Designing a minibinder against a DUF4145 domain-containing protein

The site on this target, a DUF4145 domain-containing protein from Enterobacteriaceae, posed a familiar chemical problem. Its mostly helical surface mixed aromatic and aliphatic side chains with acidic and basic ones. Covering nonpolar surface is generally favorable, but stripping water from a charge is costly unless the binder supplies a partner for it.

The target sequence was: MDNLDHDLDVYFTIMKKYPDASDDIPGDLPELIYRHYVEYILGASSPSMIVMGCRSTLEAVCKDKTGSDGKLVNLINQMAETGVIPEALKQWAHTIRIFGNDAVHDSSKFFSHEEAMEIKNITRQLLEFIYSFPVRIERMRQSKK

The 76-residue starting binder was: MTEEEKQKIIEEIVEELVEELVEEEAIPSFSDIFGFPKNSKNGVSDFIAQLSSDEFQSFLNDVVDRFAERLEEESQ

This is the structural model for those sequences.
Amino acid sequence: MDNLDHDLDVYFTIMKKYPDASDDIPGDLPELIYRHYVEYILGASSPSMIVMGCRSTLEAVCKDKTGSDGKLVNLINQMAETGVIPEALKQWAHTIRIFGNDAVHDSSKFFSHEEAMEIKNITRQLLEFIYSFPVRIERMRQSKK
Amino acid sequence: MTEEEKQKIIEEIVEELVEELVEEEAIPSFSDIFGFPKNSKNGVSDFIAQLSSDEFQSFLNDVVDRFAERLEEESQ
């Protein structure tokens, strides 16, 4: 037995054991984003790990949508400027960035379960706006032809 | 329709839906939970952030429906 097969078995066991713990997985996610969400958010074992996973997922989203490397604060602003996210939701993305940075760099910060779940909820909503919403719009436009 | 026009219409619809829904519930805001200042710019995001998964799906569908209505009005 090699370690890759064991790691995949743990991964699928977590998915099977907690399919409803996520309150749904956003539809239409690219493979990399889906793996971040499942592995680093749904699979996280602590509130701090959930928050860190949300930031990691957001970073992957920003790279996917902007095609750019750079500081996360700038990539989030670019997504709002180019219409990837509505301006009203930019604060969510910055909340994820800030609290994810605290989770990595502030050893005295302990997130409550409730705080982590709120960050997870806005991460899920953001993914749905970014990836699922455009698909719903396109389906609606095609059905009107 | 340009992407800028589409973005602006969608942002208007989101704001309209939130304004219609906000009067129905008094629940703790996302800003209160995380200690952010309350202002008009945070009100929309605060409301949306507190929706359950099912409520958010319904909200997205409502945005799509209103966008479709705007497109039909322009084609008449």
């Amino acid at each position: 037995m090699d370690n890759l097969d064991h790691d995949l078995d743990v991964y699928f066991t977590i998915m099977k054991k907690y399919p409803d713990a996520s309150d749904d997985i956003p539809g239409d996610l690219p493979e990399l984003i889906y793996r971040h969400y499942v592995e680093y958010i749904l699979g996280a074992s602590s509130p701090s790990m959930i928050v860190m996973g949300c930031r990691s997922t957001l970073e992957a989203v920003c790279k996917d949508k902007t095609g750019s490397d750079g500081k996360l604060v700038n990539l989030i602003n670019q997504m709002a400027e180019t219409g990837v996210i509505p301006e009203a939701l930019k604060q969510w993305a910055h909340t994820i960035r800030i609290f994810g940075n605290d989770a990595v760099h502030d050893s005295s910060k302990f997130f409550s379960h409730e705080e982590a779940m709120e960050i997870k909820n806005i991460t899920r909503q953001l993914l749905e706006f970014i990836y699922s919403f455009p698909v719903r719009i396109e389906r609606m436009r095609q059905s009107k032809k | 329709m340009t992407e800028e026009e589409k973005q602006k219409i969608i942002e208007e619809i989101v704001e309209e839906l939130v304004e219609e829904l906000v009067e129905e519930e008094a629940i703790p805001s996302f800003s209160d939970i995380f200690g952010f200042p309350k202002n008009s710019k945070n009100g929309v995001s605060d409301f949306i952030a507190q929706l359950s998964s099912d409520e958010f799906q319904s909200f997205l569908n409502d945005v799509v429906d209103r966008f479709a209505e705007r497109l039909e009005e322009e084609s008449q």

At the start, the binder made its contacts through helix 4. Its F56, L60, V63, V64, F67, A68 and L71 lay along target W92, F129, F133, R136, I137 and M140, and its E72 formed a salt bridge with target K144. A script chose the mutations, applying each set to the current lead. All structures and binding effects here, however believable, were computed rather than measured.

Round 1. Carrying Q7M and I48L, the binder was predicted to bind better than the starting design. Neither original residue had held a steady contact. M7, in helix 1, now packed against target G83, P86 and F129, while L48, in helix 3, met target W92 and made a backbone hydrogen bond to Q125. The pose shifted, bringing binder F30, F34 and F36 onto the target too. Wider nonpolar coverage probably helped, though neither mutation was tested alone. Both were kept.

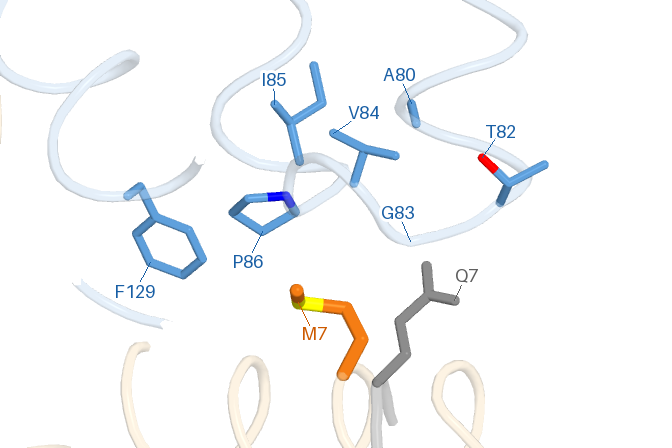
Q7M near target G83, P86 and F129, with the old side chain gray, the new one orange and target residues blue. Each close-up shows one of several predicted models, with close polar atoms joined by dashes; a bond that most other predictions lack is treated as absent in the text.

Round 2. The modeled complex suggested that V14I tightened binding relative to the current lead. Valine at this helix 1 position had no lasting contact, whereas isoleucine reached target P86 and F129. One extra carbon apparently let it join the nonpolar patch that binder M7 already touched. The mutation was carried forward.

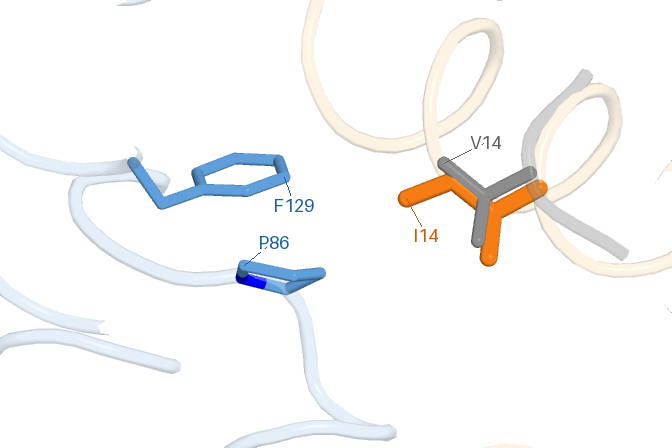
V14I beside target P86 and F129.

Round 3. The thing to know about M7E with S45P is that the pair greatly weakened the predicted interaction. In the current lead, M7 lay against target G83, I85, P86 and F129, and S45, in helix 3, hydrogen-bonded to target Q91 and W92. The variant could not be placed reliably, so its contacts were unknown. A charge on a nonpolar patch and a proline in a helix were both plausible liabilities. Neither was kept.

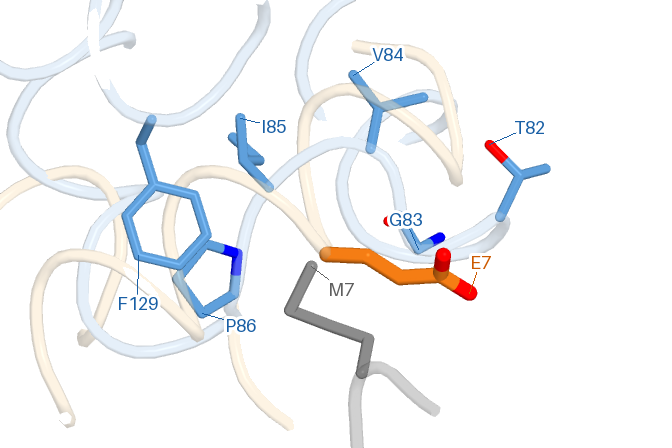
M7E laid onto the earlier design's pose, near target G83, I85, P86 and F129.

Round 4. With F34L and V64E, the binder was expected to bind less well than the current lead. In helix 2, F34 had touched target E115 and E118, while leucine reached T95, F99, E118, I119 and I122. In helix 4, V64 had covered target F133, R136, I137 and M140. Glutamate kept I137 and formed a salt bridge with R136, but gave up F133 and M140. That lost nonpolar contact may have outweighed the new charge pair, although F34L could have contributed. Both were dropped.

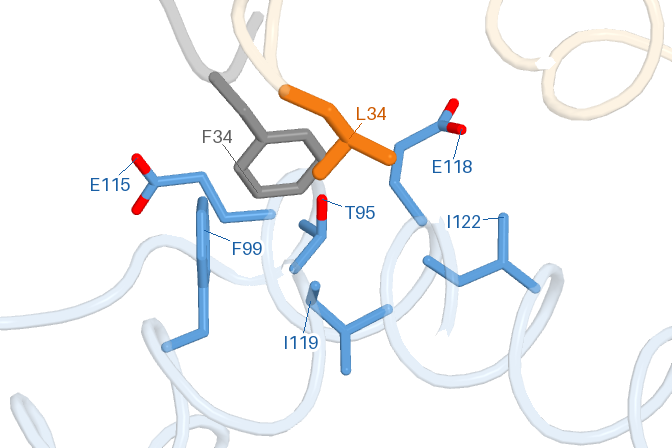
F34L among target T95, F99, E115, E118, I119 and I122.

Round 5. Modeling suggested that V44L loosened binding, so the current lead stood. Both valine and leucine at this helix 3 position rested against target A88, and the contacts did not explain the difference.

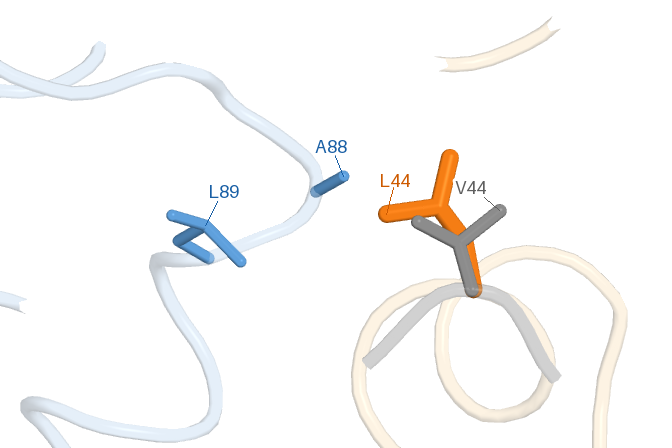
V44L next to target A88 and L89.

Round 6. The combination of M7E, S45P, L48V and V64L weakened the computed interaction and was discarded. The binder adopted a different pose, in which neither E7 nor P45 held a steady contact. Position 48 traded target W92 and the backbone hydrogen bond to Q125 for A88, while L64 touched the same target residues as valine had. The loss of anchoring through helices 1 and 3 was a likely cause, but no single mutation could be blamed.

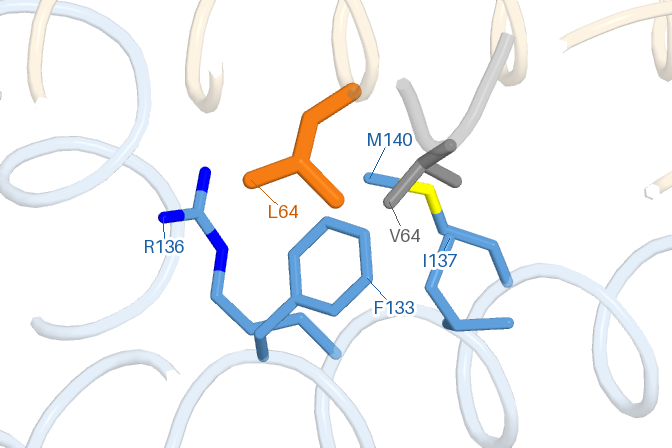
V64L with target F133, R136, I137 and M140.

Round 7. Carrying V44L and F56Q, the binder was severely impaired in predicted binding, and the current lead was retained. Binder V44 had contacted target A88, and F56, in helix 4, had lain against target Q125 and E128. No trustworthy pose emerged for the variant. Because V44L alone had cost less, replacing the broad aromatic ring with a polar amide probably added to the damage.

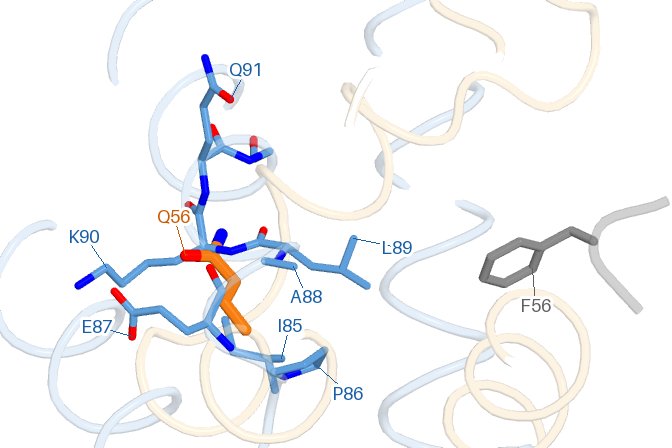
F56Q laid onto the earlier design's pose, with target residues I85 through W92.

Round 8. The modeled complex suggested that M7L with F34Q loosened binding sharply, and neither was adopted. Leucine at position 7 kept target G83 but lost I85, P86 and F129. Glutamine at 34 only grazed target E115, where phenylalanine had packed against E115 and E118. Binder F36 and P37 picked up contacts elsewhere. Methionine's long, unbranched shape may have mattered beyond its hydrophobicity, though the loss of the ring at 34 was also a candidate.

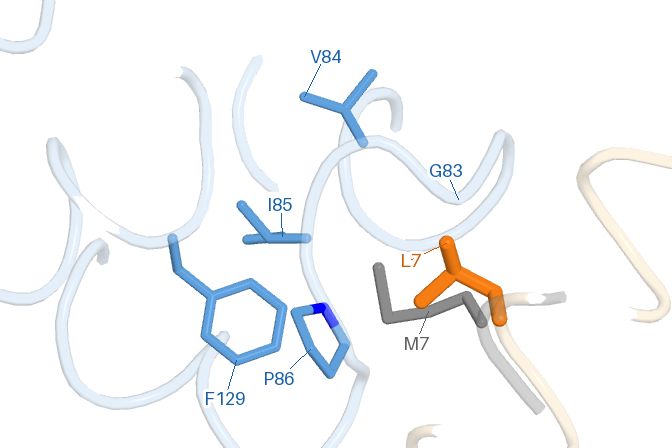
M7L near target G83, I85, P86 and F129.

Round 9. The thing to know about E15F, Q57K, V64A and S75E is that together they strengthened the predicted interaction. F15 gave helix 1 a new contact with target A88. In helix 4, position 57 exchanged hydrogen bonds to target E128 and R136 for a salt bridge with target D24 and packing against E128. A64 kept M140 out of valine's broader footprint, and position 75 had no steady contact either way. The added ring and charge pair may have outweighed the reduced packing at 64. All four entered the current lead.

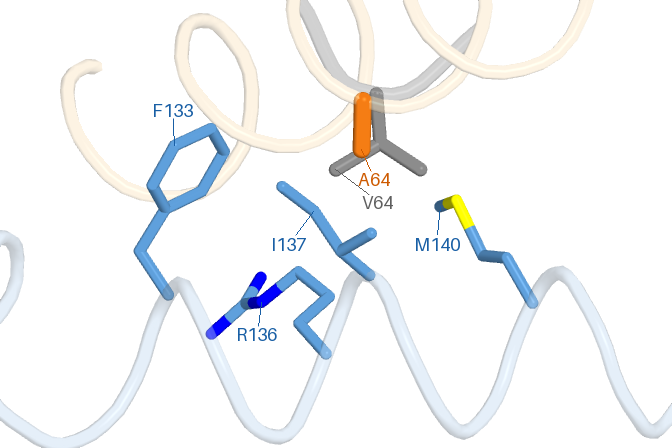
V64A with target F133, R136, I137 and M140.

Round 10. With S52T, the binder was essentially unchanged in predicted binding. Neither serine nor threonine at this loop position engaged the target steadily, which probably explained why an added methyl mattered so little. Binder F56 gained a contact with target W92, but the mutation was not kept.

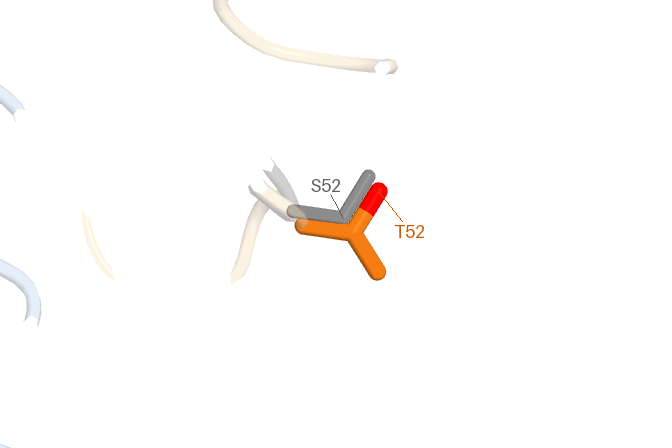
S52T, with no target residue close enough to be drawn.

Round 11. Modeling suggested that binder mutations E24D and K57Q left binding about where it was. Binder position 24, in helix 1, had no steady contact with either side chain. Glutamine at 57 gave up the salt bridge to target D24 and instead met R136, with a backbone hydrogen bond. This looked like an even trade, and a reason not to credit lysine alone for round 9. The current lead stayed.

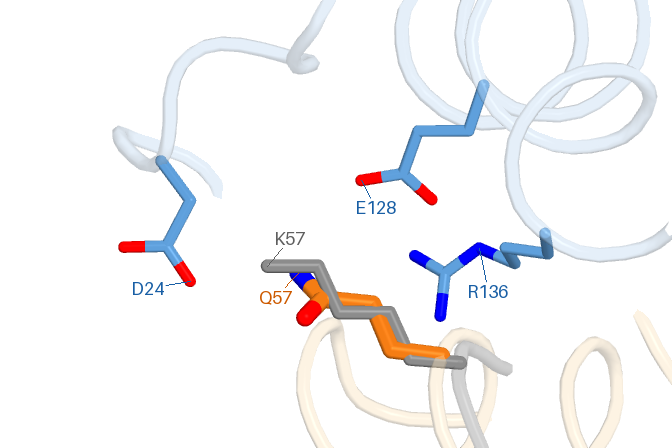
K57Q among target D24, E128 and R136.

Round 12. Taken together, M7S, F36L, L60T and D65E weakened the modeled interaction and were set aside. S7 merely brushed target G83, losing methionine's other contacts, and the loop residue L36 kept target Q91 but lost T95. In helix 4, T60 retained target F129 and F133, lost E128 and hydrogen-bonded to R136, while E65 packed more fully against M140 than aspartate had. The smaller side chains plausibly surrendered more than these additions returned.

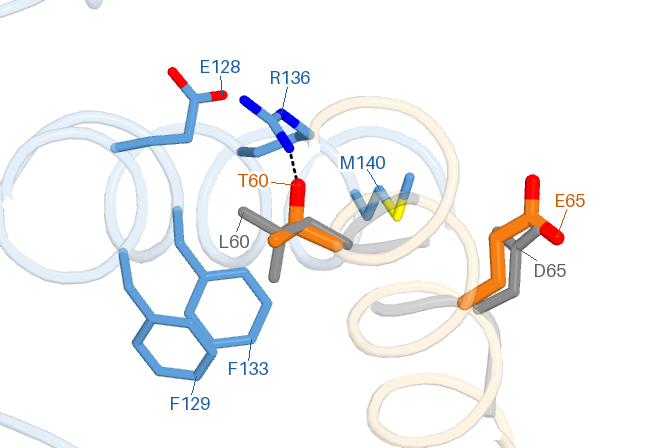
L60T and D65E with target E128, F129, F133, R136 and M140.

Round 13. Carrying M7K and V44S, the binder fell below the current lead in predicted binding. Lysine lay against target E81 and G83 and no longer covered I85, P86 or F129. Position 44 only skimmed target A88 before and after, but binder E11 and F15 lost interactions with that residue. Lysine has methionine's reach, yet its charged tip probably suited the nonpolar patch poorly. Both mutations were dropped.

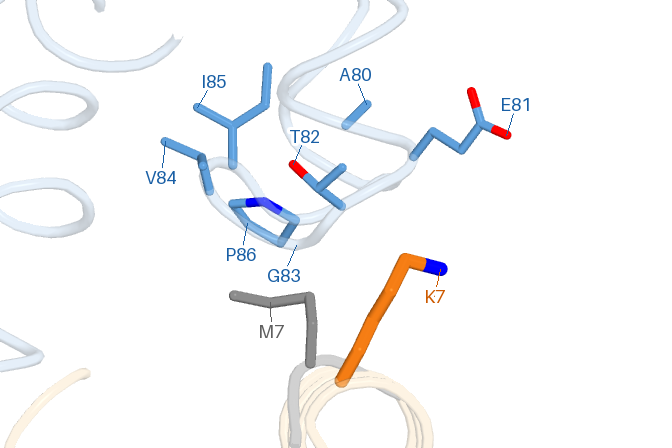
M7K near target E81, G83, I85 and P86.

Round 14. The modeled complex suggested that M7G, F30M, I33Y and L71Y loosened binding greatly. Glycine left methionine's patch without a side chain from position 7. In helix 2, position 30 lost target W92, T95 and I122, and position 33 lost E118. Y71, in helix 4, packed against and hydrogen-bonded to target R141, which leucine had only grazed. That local gain apparently could not offset losses across two helices, and the current lead stood.

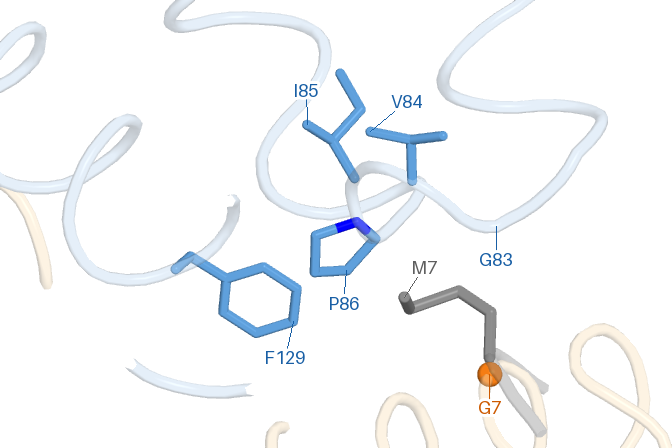
M7G near target G83, I85, P86 and F129.

Round 15. The thing to know about E4K with E25G is that the pair strengthened the computed interaction, and both were kept. In helix 1, E4 had packed against target T82, while lysine lightly touched E81, T82 and G83. Loop position 25 had no steady contact in either form. Elsewhere, binder F56, A64 and A68 gained packing with target W92, F133 and M140, respectively, while E11 lost target E87 and F30 lost W92. Reversing the charge near target E81 may have helped, but no salt bridge appeared there and the cause remained uncertain.

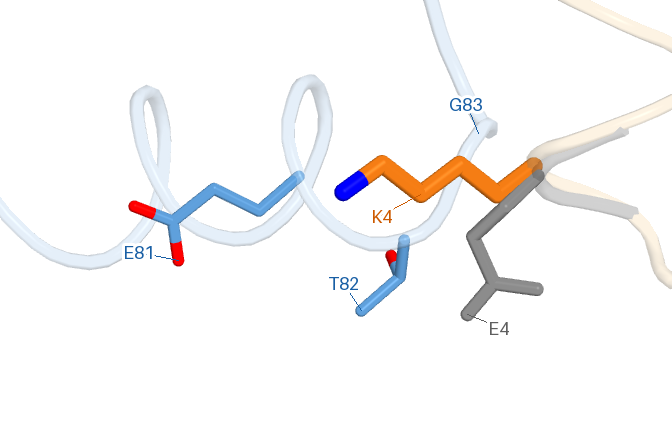
E4K beside target E81, T82 and G83.

Round 16. With L60M, the binder was predicted to bind far worse than the current lead, so leucine stayed. Methionine still touched target F129 and F133 but lost E128. Further along helix 4, A64 lost target I137, A68 lost R141, and E69 lost its salt bridge to K144. Leucine's branched shape may have seated the helix in a way that the more flexible methionine could not.

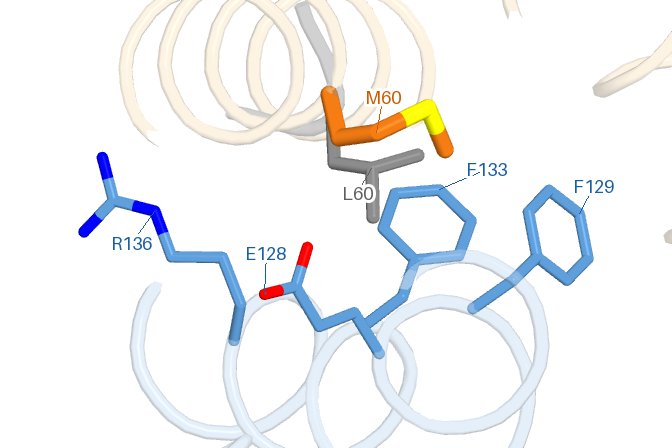
L60M with target E128, F129, F133 and R136.

The best design overall came from round 15 and carried E4K, Q7M, V14I, E15F, E25G, I48L, Q57K, V64A and S75E. It was predicted to bind far better than the start, with a confidently modeled interface.

Its sequence was: MTEKEKMKIIEEIIFELVEELVEEGAIPSFSDIFGFPKNSKNGVSDFLAQLSSDEFKSFLNDVADRFAERLEEEEQ

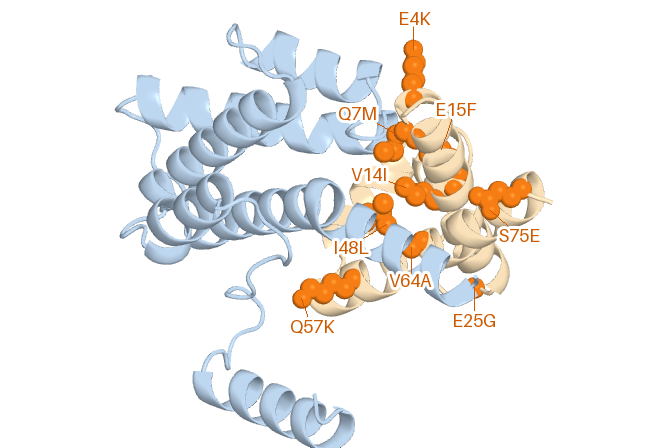
The whole final complex, with the target pale blue, the binder pale orange and side chains that differ from the start as orange spheres.

For this target, the predictions favored nonpolar contact from several helices. Helix 1 placed methionine at 7 against target I85, P86 and F129, alongside isoleucines at 10 and 14 and a phenylalanine at 15 on target A88. Helix 3 met target W92 through serine at 45 and leucine at 48. Helix 4 supplied an aromatic ring at 56 and leucine at 60, the latter against target F129 and F133, while alanine sufficed at 64. Around this core, binder K57 paired with target D24 and E128, D65 and E69 with target K144, and E75 with target R141, although glutamine appeared to serve about as well at 57.

The predictions disfavored every variant that replaced M7, though each also carried other mutations. With the same caveat, they argued against proline at 45, glutamine at 56 and glutamate at 64. The cleanest warnings were V44L and L60M, where simply exchanging one hydrophobic side chain for another lowered predicted binding.